# Mutations in a nanobody directed at FdhD

Target, the formate dehydrogenase accessory sulfurtransferase FdhD from Burkholderiales (possibly a single domain): MDSLAYFGEERACDVEERPAPPAQVFEAAALQRAMLDMAARQQLHGLTGAVHAAGWADSDGKLLCVREDVGRHNALDKLVGALARASIPRDGFAVVTSRASYEMVLKAARAGSPLLAAISAPTALAIQMADAAGLTLAGFVRGGKHVVYSGPQRLQCRGQV

Starting nanobody: QVQLVESGGGLVQAGGTLKLSCAASGSISSIAVMAWYRQAPGKQRELVASILSAGVTIYADSVKGRFTISKDNAENTLYLRMNSLKPEDTAVYYCKAFRILDGEAYHYWGQGTQVTVSS

Folding the sequences together gives this model.
Amino acid sequence: MDSLAYFGEERACDVEERPAPPAQVFEAAALQRAMLDMAARQQLHGLTGAVHAAGWADSDGKLLCVREDVGRHNALDKLVGALARASIPRDGFAVVTSRASYEMVLKAARAGSPLLAAISAPTALAIQMADAAGLTLAGFVRGGKHVVYSGPQRLQCRGQV
Amino acid sequence: QVQLVESGGGLVQAGGTLKLSCAASGSISSIAVMAWYRQAPGKQRELVASILSAGVTIYADSVKGRFTISKDNAENTLYLRMNSLKPEDTAVYYCKAFRILDGEAYHYWGQGTQVTVSS
Repeated sequence: MDSLAYFGEERACDVEERPAPPAQVFEAAALQRAMLDMAARQQLHGLTGAVHAAGWADSDGKLLCVREDVGRHNALDKLVGALARASIPRDGFAVVTSRASYEMVLKAARAGSPLLAAISAPTALAIQMADAAGLTLAGFVRGGKHVVYSGPQRLQCRGQV
Repeated sequence: QVQLVESGGGLVQAGGTLKLSCAASGSISSIAVMAWYRQAPGKQRELVASILSAGVTIYADSVKGRFTISKDNAENTLYLRMNSLKPEDTAVYYCKAFRILDGEAYHYWGQGTQVTVSS
């Protein structure tokens, strides 16, 4: 068992970032950029608090696709469907504005995502699923900070690992 | 409730090929993930490859492109085909199943099979 799944490590990253390494290792700043962009899009469209969003970001954290739904699992299902229909590169990662459940971890993996970034804490079962599947799971992605629950090798901070 | 039995390990020269098998039996219908792990002497057990119930595969970077995980659902058997073997692949290889039933997680391990790659 990956003990990091239960104790998570909070990190803050420097804004002076080098270009991201190849797609299998992501910069923590990319997660922050994607989450901020997604939140800003929801605020501009008046869809706050009552609607969940799921997004696909490239390795730099640029959102390429966003879907929304009142149900968090449905938002992610919509995203997976959109990615299947579009020729969007799959070397990015999934971002959600909700708590990650084990089903959401599984759906992110089905979308080809090596990493799932969530704004809040995942469930205990989500952490165990991510660990068992070898998926990187990050929570509390906001305000320049995050907590890594599994797969720390796919996520790095500048000057920290 | 889930039993996992590995086979196919052995001694092989560098550059060689092996195929590991893991026969699963018991209460297998709710298995969400099956995986191969390995543990070299003096090292922590590490994930090698996993396959999810929907058929999605995930590989450790050190084996990507050389190893292939697959599952025969009719025989309930997990496979790991290992090509281009290196001395660094020497380890005991373990089969793992992760099962979710009624919101509870269950972890099952096989006893392991030794793989030794000589230079």

The site is largely helical. Binder V33, S50, L52 and I58 surround target A133, with S50 hydrogen-bonding to its backbone, while binder V56 rests on target A109 and R110. In CDR3, F98 and I100 cover target Y102, L125, Q128, M129 and A132, and H107 hydrogen-bonds to target Q128.

All structures and binding effects are computed rather than measured, and may be mistaken. Residues are numbered sequentially along each chain, without an antibody scheme, and every mutation is in the binder.

## CDR2 and CDR3 at the edges of the site

Round 1 makes I58M in CDR2, where the isoleucine lies against target A133. When it is introduced, the complex is predicted to be about as tight. The pose shifts and M58 meets target G134 and L135, apparently an even trade of nonpolar contacts. The starting design remains the running best.

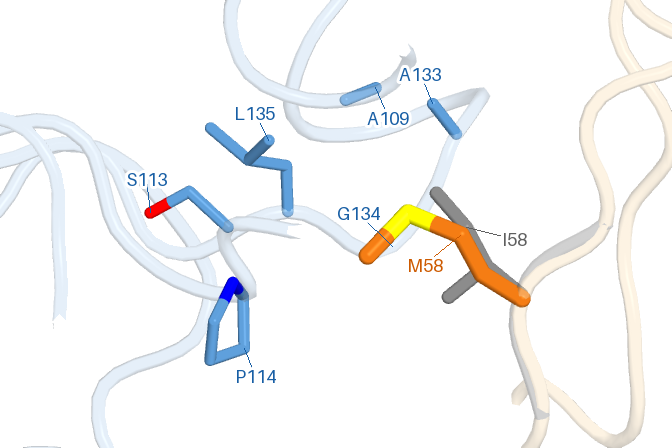
I58M near target A133, G134 and L135, with the old binder laid onto the new pose; old side chains are gray, new ones orange and target residues blue. In every panel, a dashed line is a polar contact in that particular model; the text counts only contacts that most of the models share.

Round 2 combines I58M with A54N and G103E, whose original residues only graze target R110 and L125, respectively. Against the target, the trio makes for a better predicted binder and becomes the running best. In a shifted pose, N54 packs against target R110 and hydrogen-bonds to its backbone, E103 lies on target Y102, and M58 makes only glancing contacts. Since I58M alone is neutral, the other two plausibly contribute, though neither is isolated.

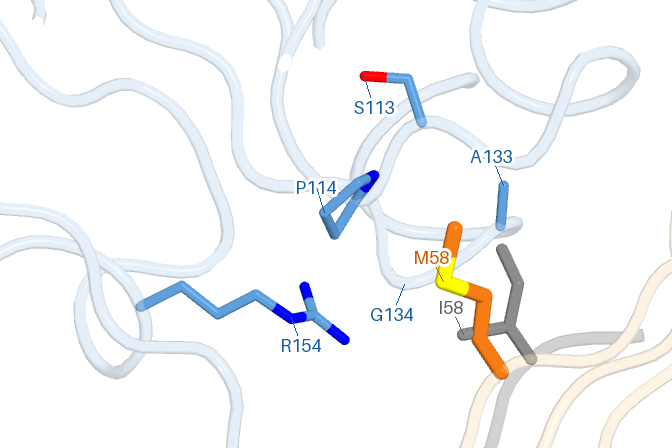
I58M beside target S113, P114, A133, G134 and R154.

Round 3 introduces N54Y and V56Y, both at residues touching target R110, and M58H at the loosely held methionine. The binder bearing them is predicted to stick far worse than the running best. Y54 trades its bond to the target R110 backbone for one to that of S3, Y56 reaches target A20, A109 and A133, and H58 meets A133 and G134. Binder S50 switches its backbone partner from target A133 to A132, suggesting that the rings push CDR2 out of register.

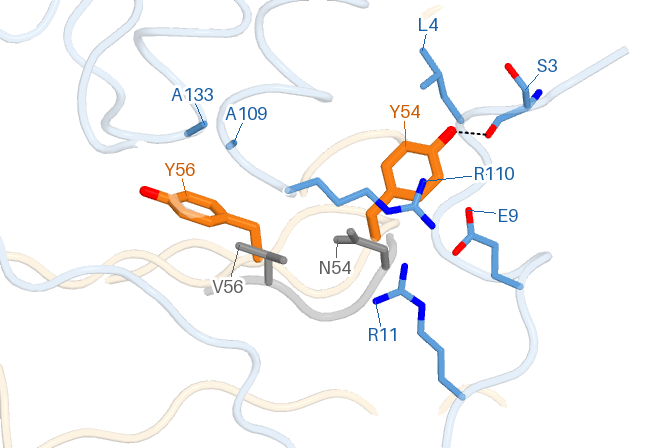
N54Y and V56Y near target S3, A109, R110 and A133, with the old binder laid onto the new pose.

## The surface around target A132 and A133

Round 4 makes S50I, V56M, E103L and H107L. The outgoing residues contact target A133, R110, Y102 and Q128, in that order. The set likely disfavors complex formation strongly, and no reliable pose emerges. Losing the hydrogen-bonding side chains of S50 and H107 may contribute.

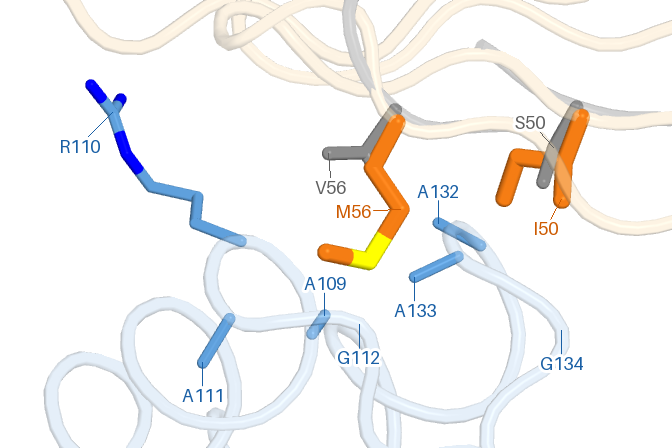
S50I and V56M near target R110 and A133, with the variant laid onto the earlier pose.

Round 5 changes the binder by S50D, L52F, Y59L and F98Y. S50 bonds to target A133, L52 touches L106, A109, R110 and A133, Y59 has no lasting partner, and F98 covers Q128, M129 and A132. What follows for predicted binding is severe impairment, with the pose unresolved. A carboxylate at position 50 could be poorly suited to a site that offers mainly methyl groups and backbone carbonyls.

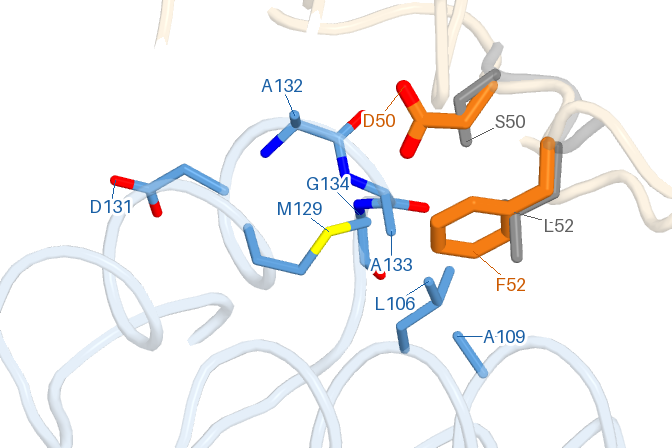
L52F and S50D near target L106, A109 and A133, with the variant laid onto the earlier pose.

Round 6 tries S50W, L52F and V56I, enlarging two neighbors of target A133 and one of R110. With these introduced, the modelled complex is far weaker and has no dependable geometry. Crowding against the target helices is a plausible cause.

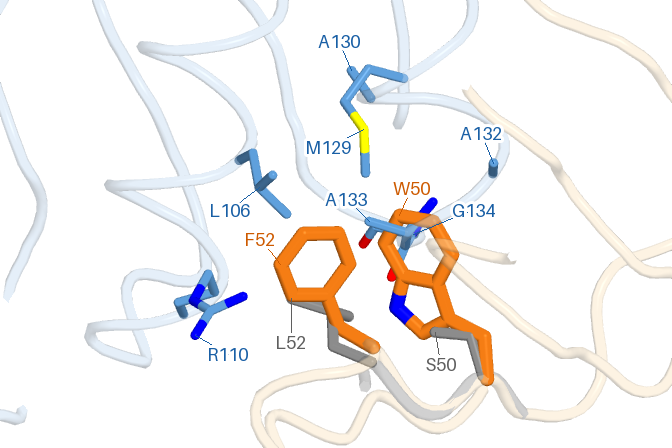
S50W and L52F near target L106, R110 and A133, with the variant laid onto the earlier pose.

Round 7 tests S50L alone, replacing the serine bonded to the target A133 backbone. Against the target, it makes for a far worse predicted binder, without a trustworthy pose. Leucine adds bulk and lacks a hydroxyl, so the position probably prefers a small hydrogen-bonding residue.

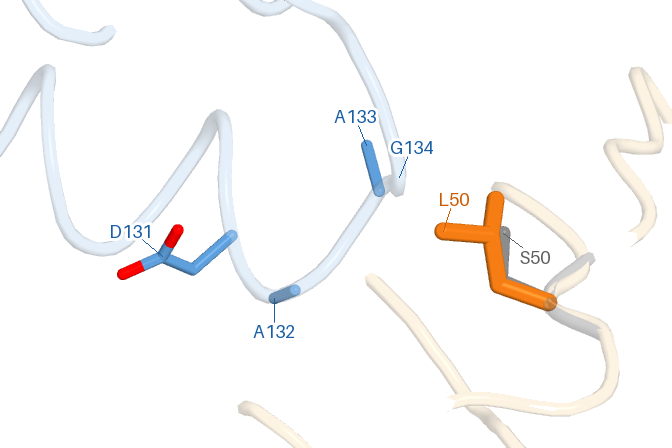
S50L near target D131 to G134, with the variant laid onto the earlier pose.

Round 8 makes V33T in CDR1, where the valine sits on target A132 and A133. The binder bearing it is expected to hold far less well than the running best. The pose moves and T33 retains only A133. Threonine is close to valine in shape, so the cost likely comes from placing a hydroxyl against nonpolar alanines.

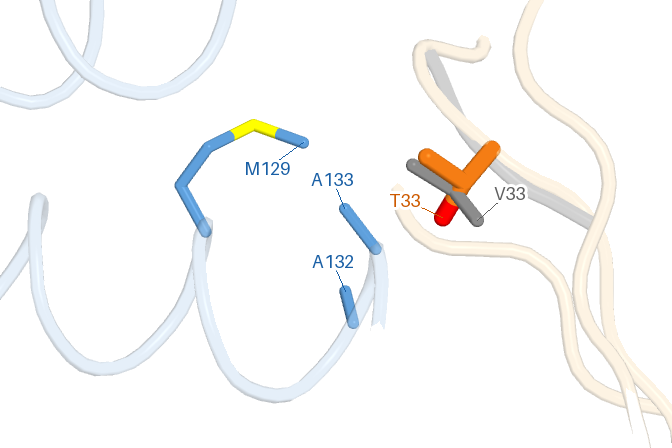
V33T near target M129, A132 and A133, with the old binder laid onto the new pose.

Round 9 brings together L52P, M58I and F98Y. L52 spans target L106 to A133, M58 brushes the region around G134, and F98 lies over M129 and its neighbors. The combination likely disfavors complex formation by a wide margin, and the binder cannot be placed reliably. Proline may distort CDR2, and the tyrosine hydroxyl may fit poorly.

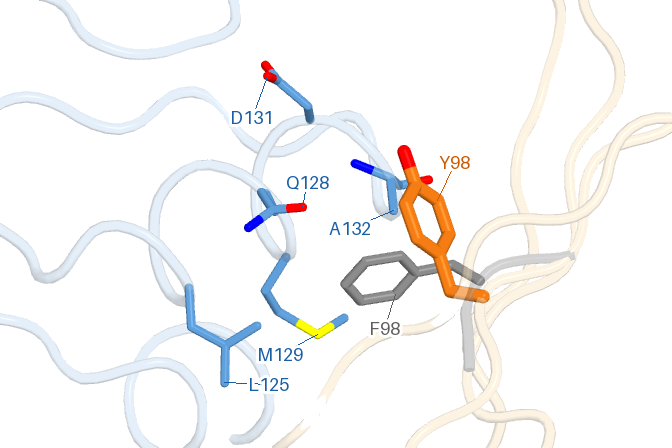
F98Y near target Q128, M129 and A132, with the variant laid onto the earlier pose.

## CDR1, CDR2 and the flanking contacts

Round 10 changes the binder by Y59L alone, at a CDR2 residue with no persistent target contact. What follows is a predicted enhancement, and this variant becomes the running best. The pose shifts, but L59 also has no steady partner, so the contacts do not explain the gain.

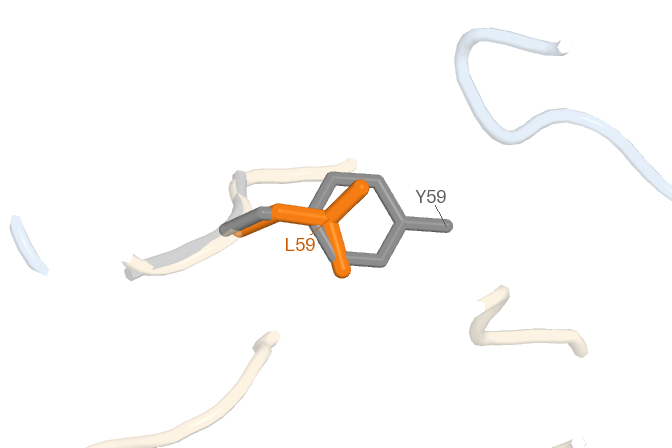
Y59L, with the old binder laid onto the new pose and no target residue close enough to draw.

Round 11 makes A32Y, V33F and S50Q. A32 now touches target M129, V33 touches M129, A132 and A133, and S50 keeps its bond to A133. When all three are introduced, the complex is predicted to be far weaker, with no settled pose. Each residue grows, probably beyond what this close-fitting patch allows.

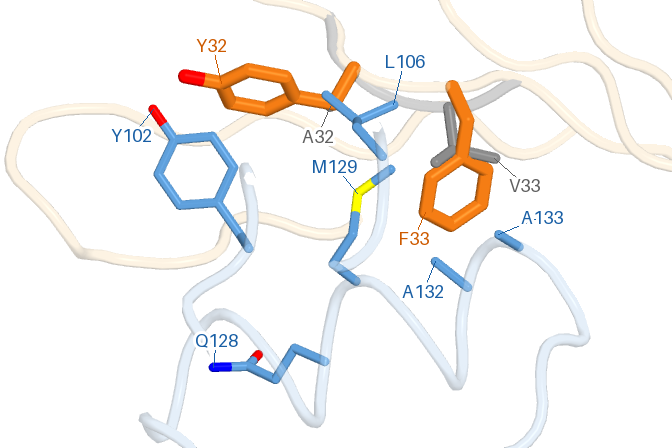
V33F and A32Y near target L106, M129, A132 and A133, with the variant laid onto the earlier pose.

Round 12 tests V56T, where the valine rests on target A109 and R110. Against the target, it makes for a worse predicted binder. T56 hydrogen-bonds to the R110 backbone but leaves A109. Binder L52 and N54 gain packing around target R110, while binder L52 loses target A133 and M58 loses target L135. Here the new bond apparently does not repay the lost packing.

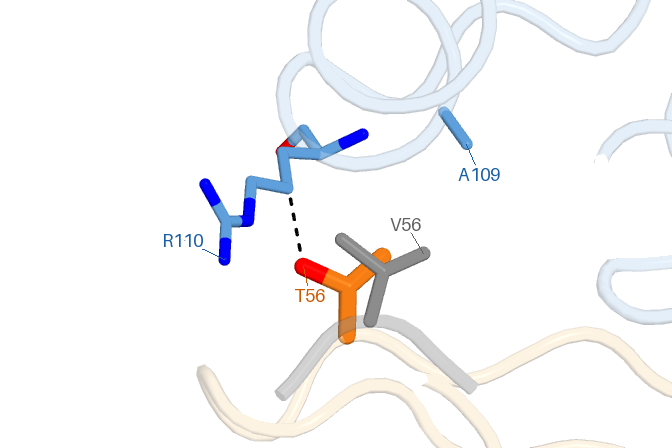
V56T beside target A109 and R110.

Round 13 introduces S50G, N54S, I100H and E103D. S50 and N54 bond to the backbones of target A133 and L106, I100 covers Y102 and L125, and E103 touches L125. The binder bearing these is predicted to attach far worse than the running best, and its placement is uncertain. Shortened side chains and a more polar residue at position 100 may weaken several contacts at once.

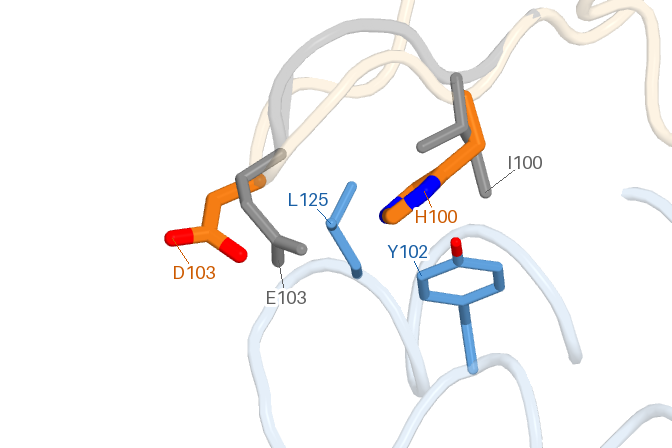
I100H and E103D near target Y102 and L125, with the variant laid onto the earlier pose.

Round 14 makes S50W, V56Q, F98E and I100L, at residues contacting target A133, A109/R110, Q128/M129/A132 and Y102/L125, respectively. Together they likely disfavor complex formation heavily, leaving no credible pose. Bulk at position 50 and a charge replacing the F98 ring are both possible causes.

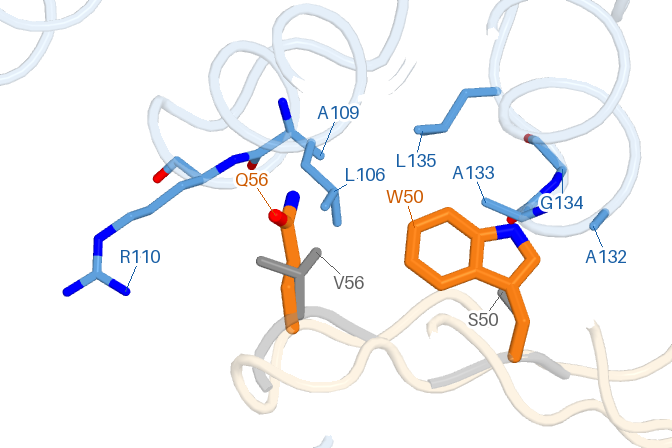
S50W and V56Q near target A109, R110 and A133, with the variant laid onto the earlier pose.

Round 15 changes the binder by A32Q, S50L and N54V. A32 touches target M129, and the other two make the backbone bonds to A133 and L106. What follows for predicted binding is clear impairment. In a shifted pose, Q32, L50 and V54 pack on target M129, A133 and R110, but both bonds disappear, and binder V33 and V56 lose contacts. Leucine can thus fit at position 50 in this background, though packing seems a poor substitute for the hydrogen bonds.

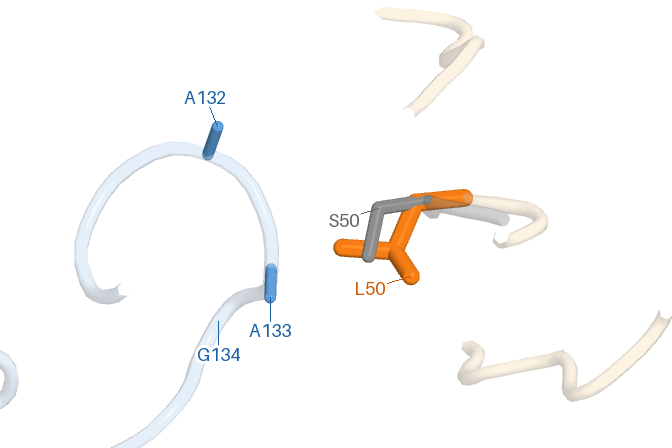
S50L beside target A132, A133 and G134.

Round 16 combines A32L, S53D, V56T and H107N. A32 touches target M129, S53 skims L106, V56 rests on A109 and R110, and H107 bonds to Q128. When these are introduced, the modelled complex is tighter, giving a new running best. The pose shifts, L32 packs on target L106, and D53 forms a salt bridge with target R110. Binder N54 and T56 both bond to the R110 backbone, while N107 has no stable partner. This polar network may outweigh the packing lost elsewhere and explain why T56, unfavorable alone, is accommodated, but no single mutation can be credited.

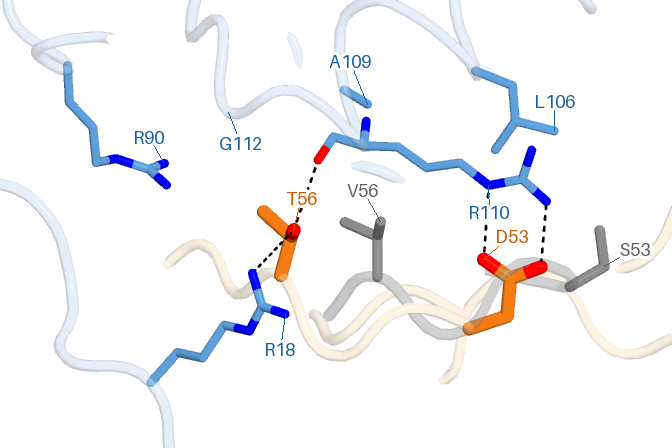
V56T and S53D near target L106, A109 and R110.

## The interface as a whole

The round 16 design is the overall best, predicted to bind far better than the start and with a confidently modelled interface. It carries A32L, S53D, A54N, V56T, I58M, Y59L, G103E and H107N.

Final nanobody: QVQLVESGGGLVQAGGTLKLSCAASGSISSILVMAWYRQAPGKQRELVASILDNGTTMLADSVKGRFTISKDNAENTLYLRMNSLKPEDTAVYYCKAFRILDEEAYNYWGQGTQVTVSS

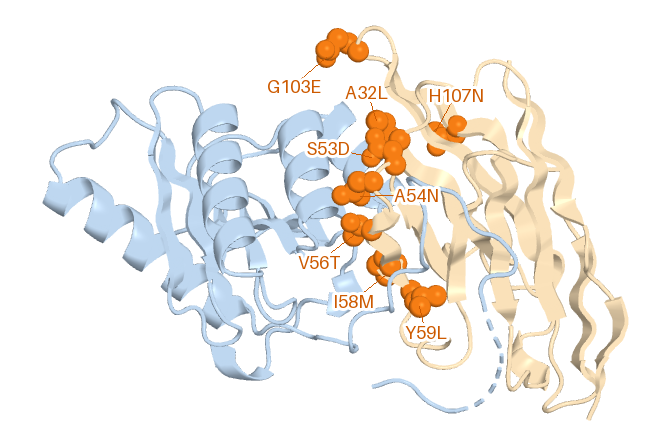
The final complex, with the target pale blue, the binder pale orange and side chains that differ from the start as orange spheres.

The predictions favor a small hydroxyl at binder position 50 for the target A133 backbone and a compact nonpolar valine at 33 over A132 and A133, the two preferences best supported by single mutations. They also favor keeping hydrophobic L52, F98 and I100 against the target helices, although these are only ever varied in combination.

Around target R110, the favored arrangement is an acid at binder position 53 with hydrogen-bond donors at 54 and 56, accompanied by L32 on target L106. Position 58 accepts isoleucine or methionine, leucine is preferred to tyrosine at 59, and the H107 bond appears dispensable in this setting. The predictions argue against replacing S50, making position 33 polar, introducing T56 alone, and crowding CDR1 or CDR2 with aromatic rings.